# Fitting a nanobody to an EthD domain

An arginine sits in a loop of our target, an EthD domain-containing protein. Long and positively charged, it stands out beside the leucines, alanines and methionine of the nearby helices and strands.

The target sequence is: MTVTLITLLKRREGMSKADFIRYYEETHRLIGEQVLAGHATRYVRRFLHPADGTEQHEDADVVTEIDFPDQAACDACLTALADPATAAMIAADEENLFDRNRIRMFTVEEHQSALPPLPR

The binder is a nanobody (VHH), which starts as: QVQLVESGGGLVQPGGSLRLSCAASGFNLFYADMTWVRQAPGKGPEWIAVIDGVLGLVRTDSTKGRFTISRDNAKNTLYLQMTSLKPEDTALYYCAKLKSADDPTDYDYRGPGTQVTVSS

Predicted starting complex, target first:
Amino acid sequence: MTVTLITLLKRREGMSKADFIRYYEETHRLIGEQVLAGHATRYVRRFLHPADGTEQHEDADVVTEIDFPDQAACDACLTALADPATAAMIAADEENLFDRNRIRMFTVEEHQSALPPLPR
Amino acid sequence: QVQLVESGGGLVQPGGSLRLSCAASGFNLFYADMTWVRQAPGKGPEWIAVIDGVLGLVRTDSTKGRFTISRDNAKNTLYLQMTSLKPEDTALYYCAKLKSADDPTDYDYRGPGTQVTVSS
């Protein structure tokens, strides 16, 4: 059964949203892909823009989704992240990018509705 | 319900070693920022070491490398390995679940503690 981890993250102080997205996709994403290779089946970054155009302090800047084929794959991946050299490398990059007090990871309980097909 | 229960304390001679255990229930220790804190009679609490959730990065304060924090995710248990014990290490030792790894004094939950007494 697919296992999904959702993470909410906020850019570090002093960083513009544009610079945050650029650094994330040019640097942090590559680290993520390297570490997730062989474990995860899906790695998605969803950068958030307030629908009403107004930023609030409490807003997250990005929601990430990482999917695994099962709990064993997820556990193996998280164990690999906790390797001291790997953890140190990731933490150093996180300090360049995130407010570390606002990193929130969630496991997911998913419920799905069956909806009629779209017309046509 | 979150619960933390420490064990492994006792009377030990100077130069001795102890390993303290903190059995956690009601949450998955792997994701939590955890700390060991000690408090001697008549003194304020003194944080010893922090291990962050997921990555497991370690930060220490007062023991200059004599004490090592670790976790065993399969047992949902936090450890403090103490070596080269000195009379000034005599205190009540407790583990705590932090609100944030950056502030080791701000915790949601603590255990009742285990007494360590270092004496000739």
């Amino acid at each position: 059964m697919t296992v999904t981890l959702i993470t909410l993250l906020k850019r570090r102080e002093g960083m513009s949203k544009a610079d945050f997205i650029r650094y994330y996709e040019e640097t942090h994403r590559l680290i993520g892909e390297q570490v997730l290779a062989g474990h995860a089946t899906r790695y998605v970054r969803r950068f958030l823009h307030p629908a009403d155009g107004t930023e609030q302090h409490e807003d997250a800047d990005v929601v990430t989704e990482i999917d695994f084929p099962d709990q064993a794959a997820c556990d193996a991946c998280l164990t690999a992240l906790a390797d001291p050299a790997t953890a140190a490398m990731i933490a150093a990059d996180e300090e360049n990018l995130f407010d570390r007090n606002r990193i929130r990871m969630f496991t997911v309980e998913e419920h799905q509705s069956a909806l009629p097909p779209l017309p046509r | 319900q979150v619960q933390l229960v420490e064990s492994g304390g006792g009377l030990v001679q100077p130069g001795g070693s102890l390993r303290l255990s903190c059995a956690a229930s009601g949450f998955n220790l792997f994701y939590a920022d955890m700390t060991w804190v000690r408090q001697a009679p008549g003194k304020g609490p003194e944080w010893i070491a922090v291990i962050d959730g997921v990555l497991g990065l370690v930060r220490t304060d007062s023991t200059k490398g004599r004490f090592t924090i670790s976790r065993d995710n399969a047992k949902n248990t936090l450890y403090l390995q103490m070596t080269s014990l000195k009379p000034e290490d005599t205190a009540l030792y407790y583990c705590a679940k932090l609100k944030s790894a950056d502030d080791p004094t701000d915790y949601d939950y603590r255990g009742p503690g285990t007494q360590v007494t270092v004496s000739s």

Each variant makes an edit to the baseline, meaning the best design so far. All structures and binding outcomes here are computational estimates, and none has been measured. Residues are numbered sequentially along each chain, not by an antibody scheme, and the nanobody's binding loops are CDR1, CDR2 and CDR3.

## Along CDR2

The L55Y variant is predicted to be a worse binder of the target than the baseline. It trades a CDR2 leucine for a larger aromatic side chain. Neither it nor the starting design can be placed reliably on the target, so contacts cannot explain the result. Leu55 stays.

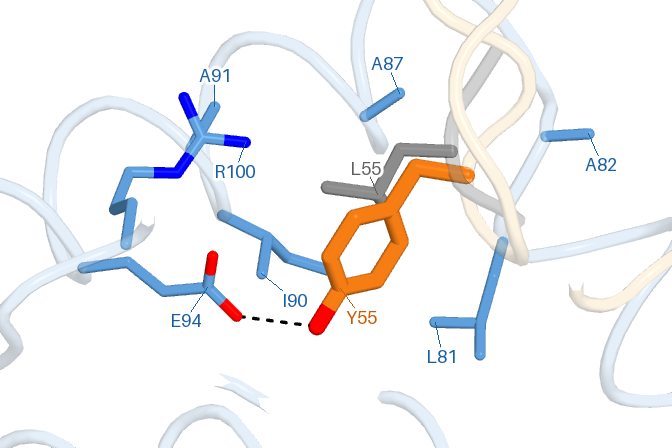
L55Y with target residues including Leu81, Ala87, Ile90 and Ala91, showing the old side chain in gray, the new one in orange and the target's residues in blue. Throughout, dashed lines are the polar contacts of just the one model drawn; the discussion ignores those that don't recur across predictions.

Next comes L57K, and the result is a looser binder than the baseline in the prediction. The edit puts a positive charge in place of another CDR2 leucine. With both poses uncertain, the cause is unclear, and Leu57 is kept.

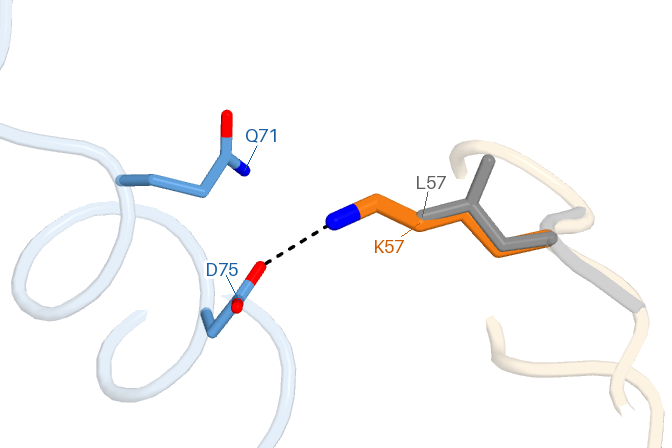
L57K with target Gln71 and Asp75, the old binder laid onto the new pose.

Computationally, the binder carrying G53K binds more favorably than the baseline. The complex now has a credible pose, in which the new CDR2 lysine rests against the target's loop residue Ile103. Glycine has no side chain to offer, so lysine's hydrocarbon stem may supply missing packing. G53K joins the baseline.

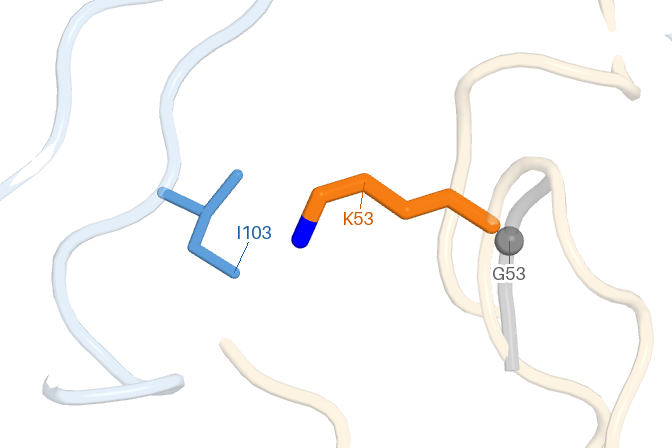
G53K with target Ile103.

Against this target, the D52Y variant is predicted to be a far worse binder than the baseline. Asp52 in CDR2 forms a salt bridge with Arg100, the target's loop arginine, whereas the tyrosine variant has no dependable pose. Lost charge, added bulk or both could be responsible. Asp52 stays.

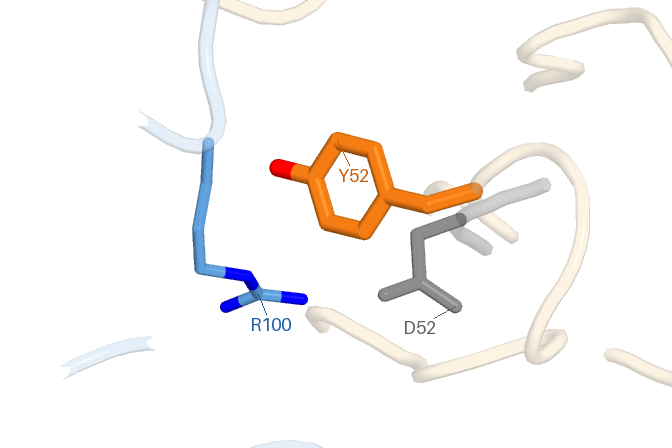
D52Y with target Arg100.

## Where CDR1 and CDR2 meet the target

With Y31V, the modelled binder is far looser than the baseline. Tyr31 in CDR1 lies against the target's strand residues Leu5 and Met105 and its helix residue Leu78. Valine is probably too short to span that surface, and the pose becomes uncertain. The tyrosine is retained.

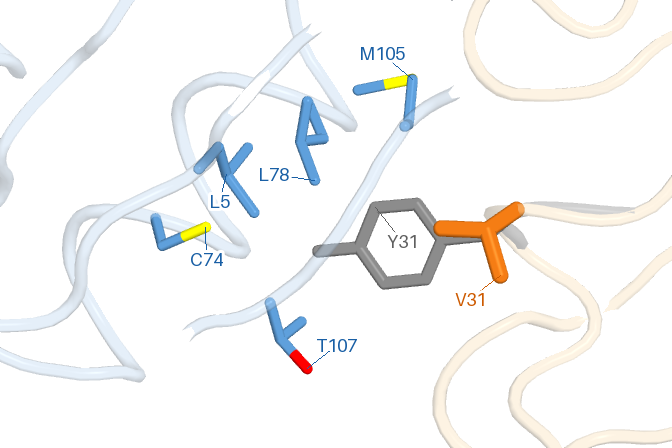
Y31V with target residues including Leu5, Leu78 and Met105, the variant laid onto the earlier design's pose.

The binder carrying K53R compares unfavorably with the baseline in computed binding. Lys53 touches target Ile103, but arginine leaves the nanobody without a clear placement. Both are positive, so the difference may lie in how arginine's broad, flat tip fits. Lys53 remains.

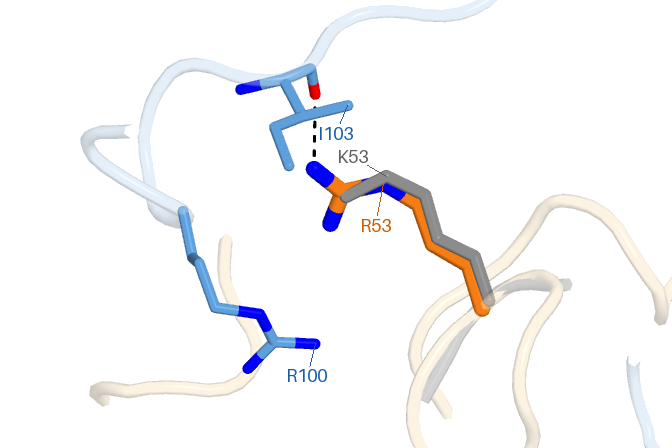
K53R with target Arg100 and Ile103.

The L57Y variant is expected to bind far worse than the baseline. The binder's Leu57 sits against Ala87 and Ala91 on a target helix, and with tyrosine no reliable pose emerges. Taken with the lysine result, this suggests that a moderately sized aliphatic side chain suits these small alanines. The edit is dropped.

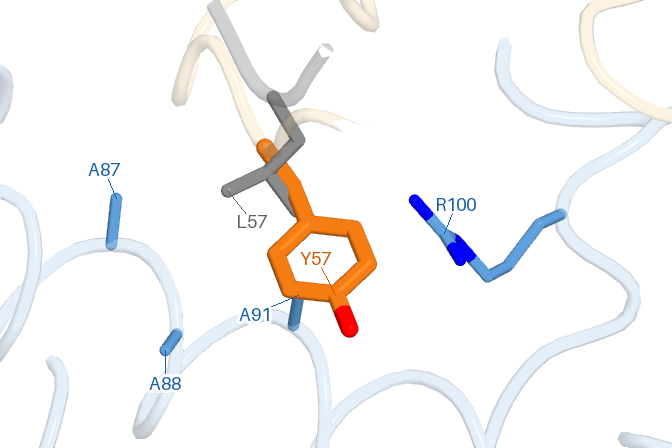
L57Y with target Ala87, Ala88, Ala91 and Arg100.

## CDR3 and the arginine loop

The next edit is A101P, and it gives a tighter predicted binder than the baseline. Ala101 in CDR3 makes no consistent contact, while proline nestles against target Arg100 and Asn101. The binder's Asp102 also gains a backbone hydrogen bond to Asn101.

Proline restricts the backbone and may hold CDR3 in a shape that matches the target loop. That apparently outweighs any repulsion from the binder's Arg59, which now lies near Arg100. A101P is carried forward.

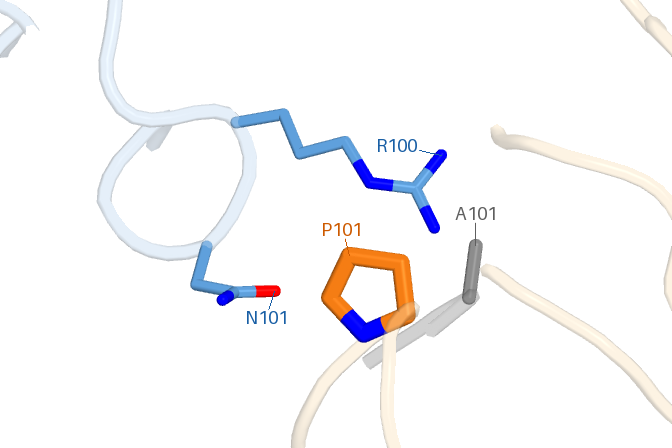
A101P with target Arg100 and Asn101.

## Around target Leu78 and Arg100

Computationally, the binder carrying F30V binds far more favorably than the baseline. At this CDR1 position, both phenylalanine and valine touch target Leu78. The gains appear elsewhere: the binder's Tyr31 reaches Thr107 on a target strand, and its Val54 meets helix residues Leu78 and Leu81. A smaller side chain plausibly lets both loops settle closer. F30V enters the baseline.

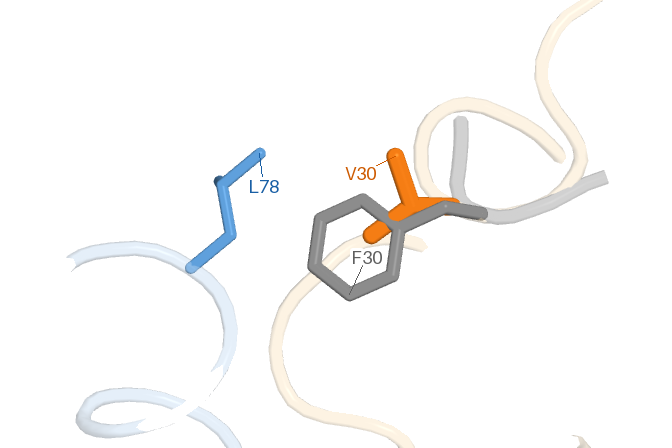
F30V with target Leu78.

Tried on this updated baseline, D52Y is again predicted to make a far worse binder. Asp52 now only grazes target Arg100, and tyrosine finds no lasting contact. The binder's Val54 loses Leu78 and Leu81, and its Asp102 stops packing against Arg100. Since there is little direct contact to lose, the ring's bulk probably disturbs the surrounding fit. Asp52 is kept.

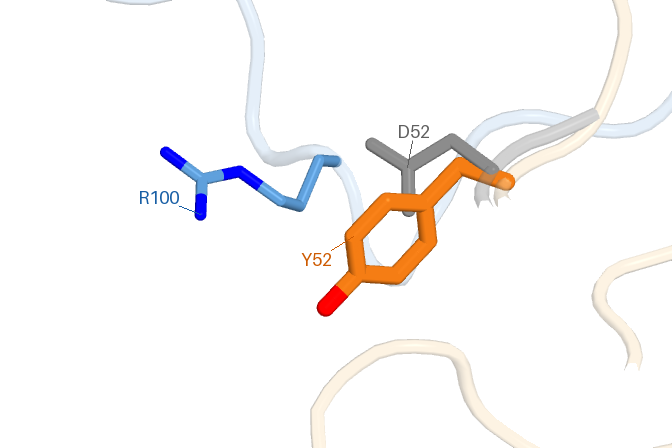
D52Y with target Arg100.

Turning to V30M, the modelled binder is looser than the baseline. Methionine still touches target Leu78, but the binder's Tyr31 loses Thr107 and its Val54 loses Leu78. Both contacts arrived with F30V, supporting the idea that larger side chains here hold their neighbors away from the target. Val30 stays.

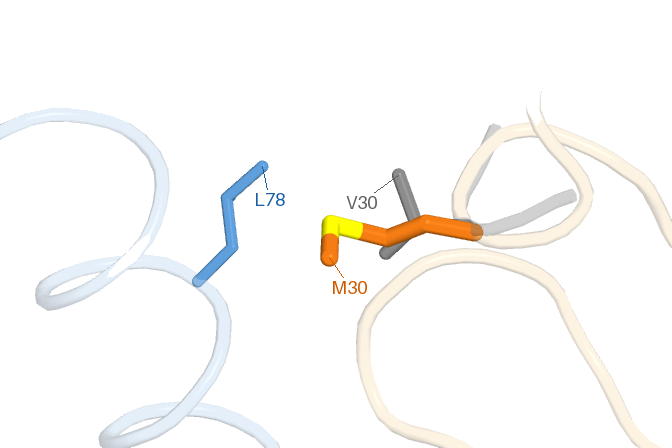
V30M with target Leu78.

## Back to CDR3

In the calculation, the binder carrying P101Y binds less favorably than the baseline. Tyrosine keeps proline's contact with target Arg100 but not with Asn101, and the binder's Asp102 loses its packing and salt bridge with Arg100. As both alanine and tyrosine trail proline, backbone shape may matter more than size. Pro101 remains.

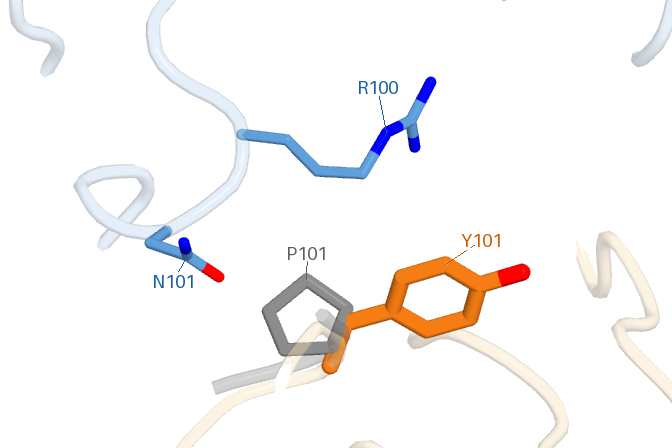
P101Y with target Arg100 and Asn101.

The D102T variant is predicted to be about as good a binder as the baseline. The binder's Asp102 lies against target Arg100 and Asn101, with a salt bridge to the first and hydrogen bonding to the second. Threonine keeps only packing and a hydrogen bond with Asn101. The salt bridge therefore looks dispensable, perhaps because charges pay a price for shedding water when they pair. With no clear gain, Asp102 stays.

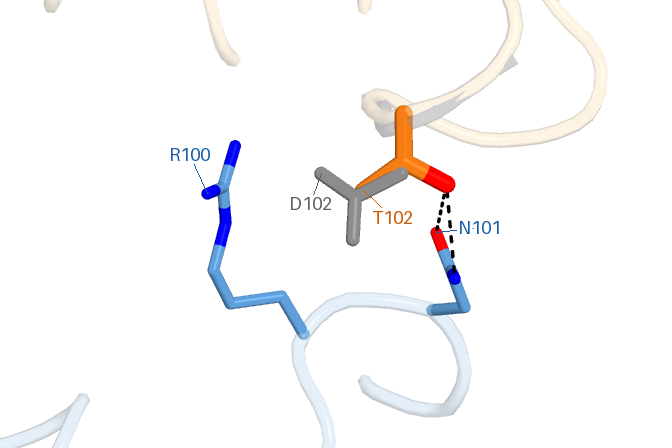
D102T with target Arg100 and Asn101.

## CDR2 and the helical face

With L55V, the expected binding is far looser than the baseline's. Leu55 in CDR2 reaches target Leu81, Ala87, Ile90 and Ala91, while valine retains just Ala87 and Ile90. The binder also loses the packing of Val54 against Leu78 and of Asp102 against Arg100. Valine seems too short, and the earlier tyrosine may have been too large. Leu55 is retained.

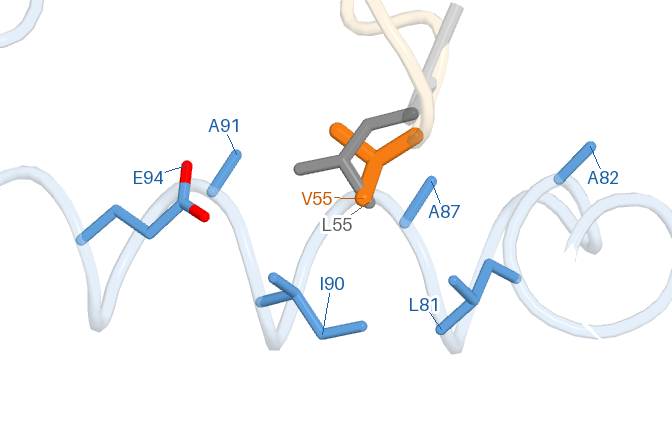
L55V with target residues including Leu81, Ala87, Ile90 and Ala91.

Computationally, the binder carrying V54E binds far less favorably than the baseline. Val54 in CDR2 fits against target Leu78, Leu81 and Met105, and glutamate leaves the pose unresolved. Burying a negative charge among these nonpolar side chains is likely to be costly. The edit is set aside.

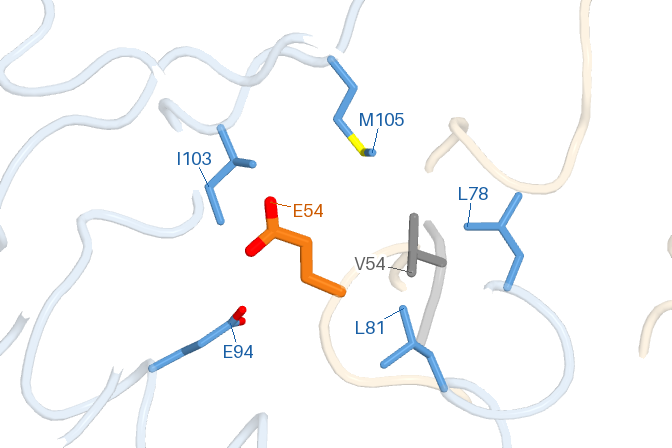
V54E with target residues including Leu78, Leu81 and Met105, the variant laid onto the earlier design's pose.

The L57I variant is predicted to bind the target about as well as the baseline. The binder's Leu57 now touches only Ala87, and isoleucine adds Ala91 without a clear benefit. The two side chains share size and hydrophobicity, which probably explains why this swap is tolerated where lysine and tyrosine are not. The baseline keeps Leu57.

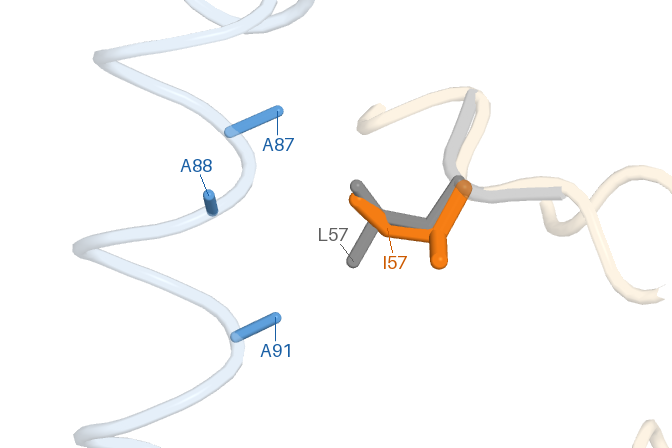
L57I with target Ala87, Ala88 and Ala91.

## The interface as a whole

The best design overall is F30V+G53K+A101P. It is predicted to bind far better than the start, although confidence in its modelled interface is only moderate.

Its sequence is: QVQLVESGGGLVQPGGSLRLSCAASGFNLVYADMTWVRQAPGKGPEWIAVIDKVLGLVRTDSTKGRFTISRDNAKNTLYLQMTSLKPEDTALYYCAKLKSPDDPTDYDYRGPGTQVTVSS

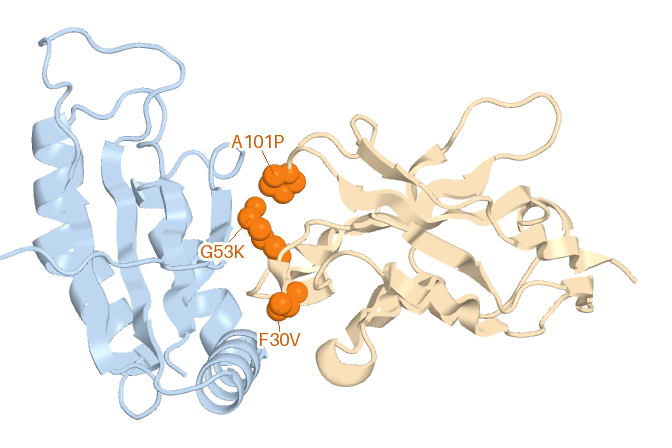
The whole final complex, with the target in pale blue, the binder in pale orange and the side chains changed by F30V+G53K+A101P as orange spheres.

The predictions favor closely fitted hydrophobic side chains across the target's helices and strands. In CDR1, that means a compact valine at position 30 beside Leu78, and a tyrosine at 31 spanning Leu5, Leu78, Met105 and Thr107. In CDR2, it means nonpolar Val54 against Leu78, Leu81 and Met105, the full reach of Leu55 across the helical face, and leucine or isoleucine at 57 beside Ala87.

At the target's loop, they favor a binder with lysine at 53 against Ile103 and proline at 101 against Arg100 and Asn101. Binder position 102 accepts aspartate or threonine, both of which hydrogen bond to Asn101.

The binder edits to avoid, by these predictions, are added bulk at 30 or 52, shortening to valine at 31 or 55, glutamate at 54, lysine at 57, arginine at 53, and tyrosine at 55, 57 or 101.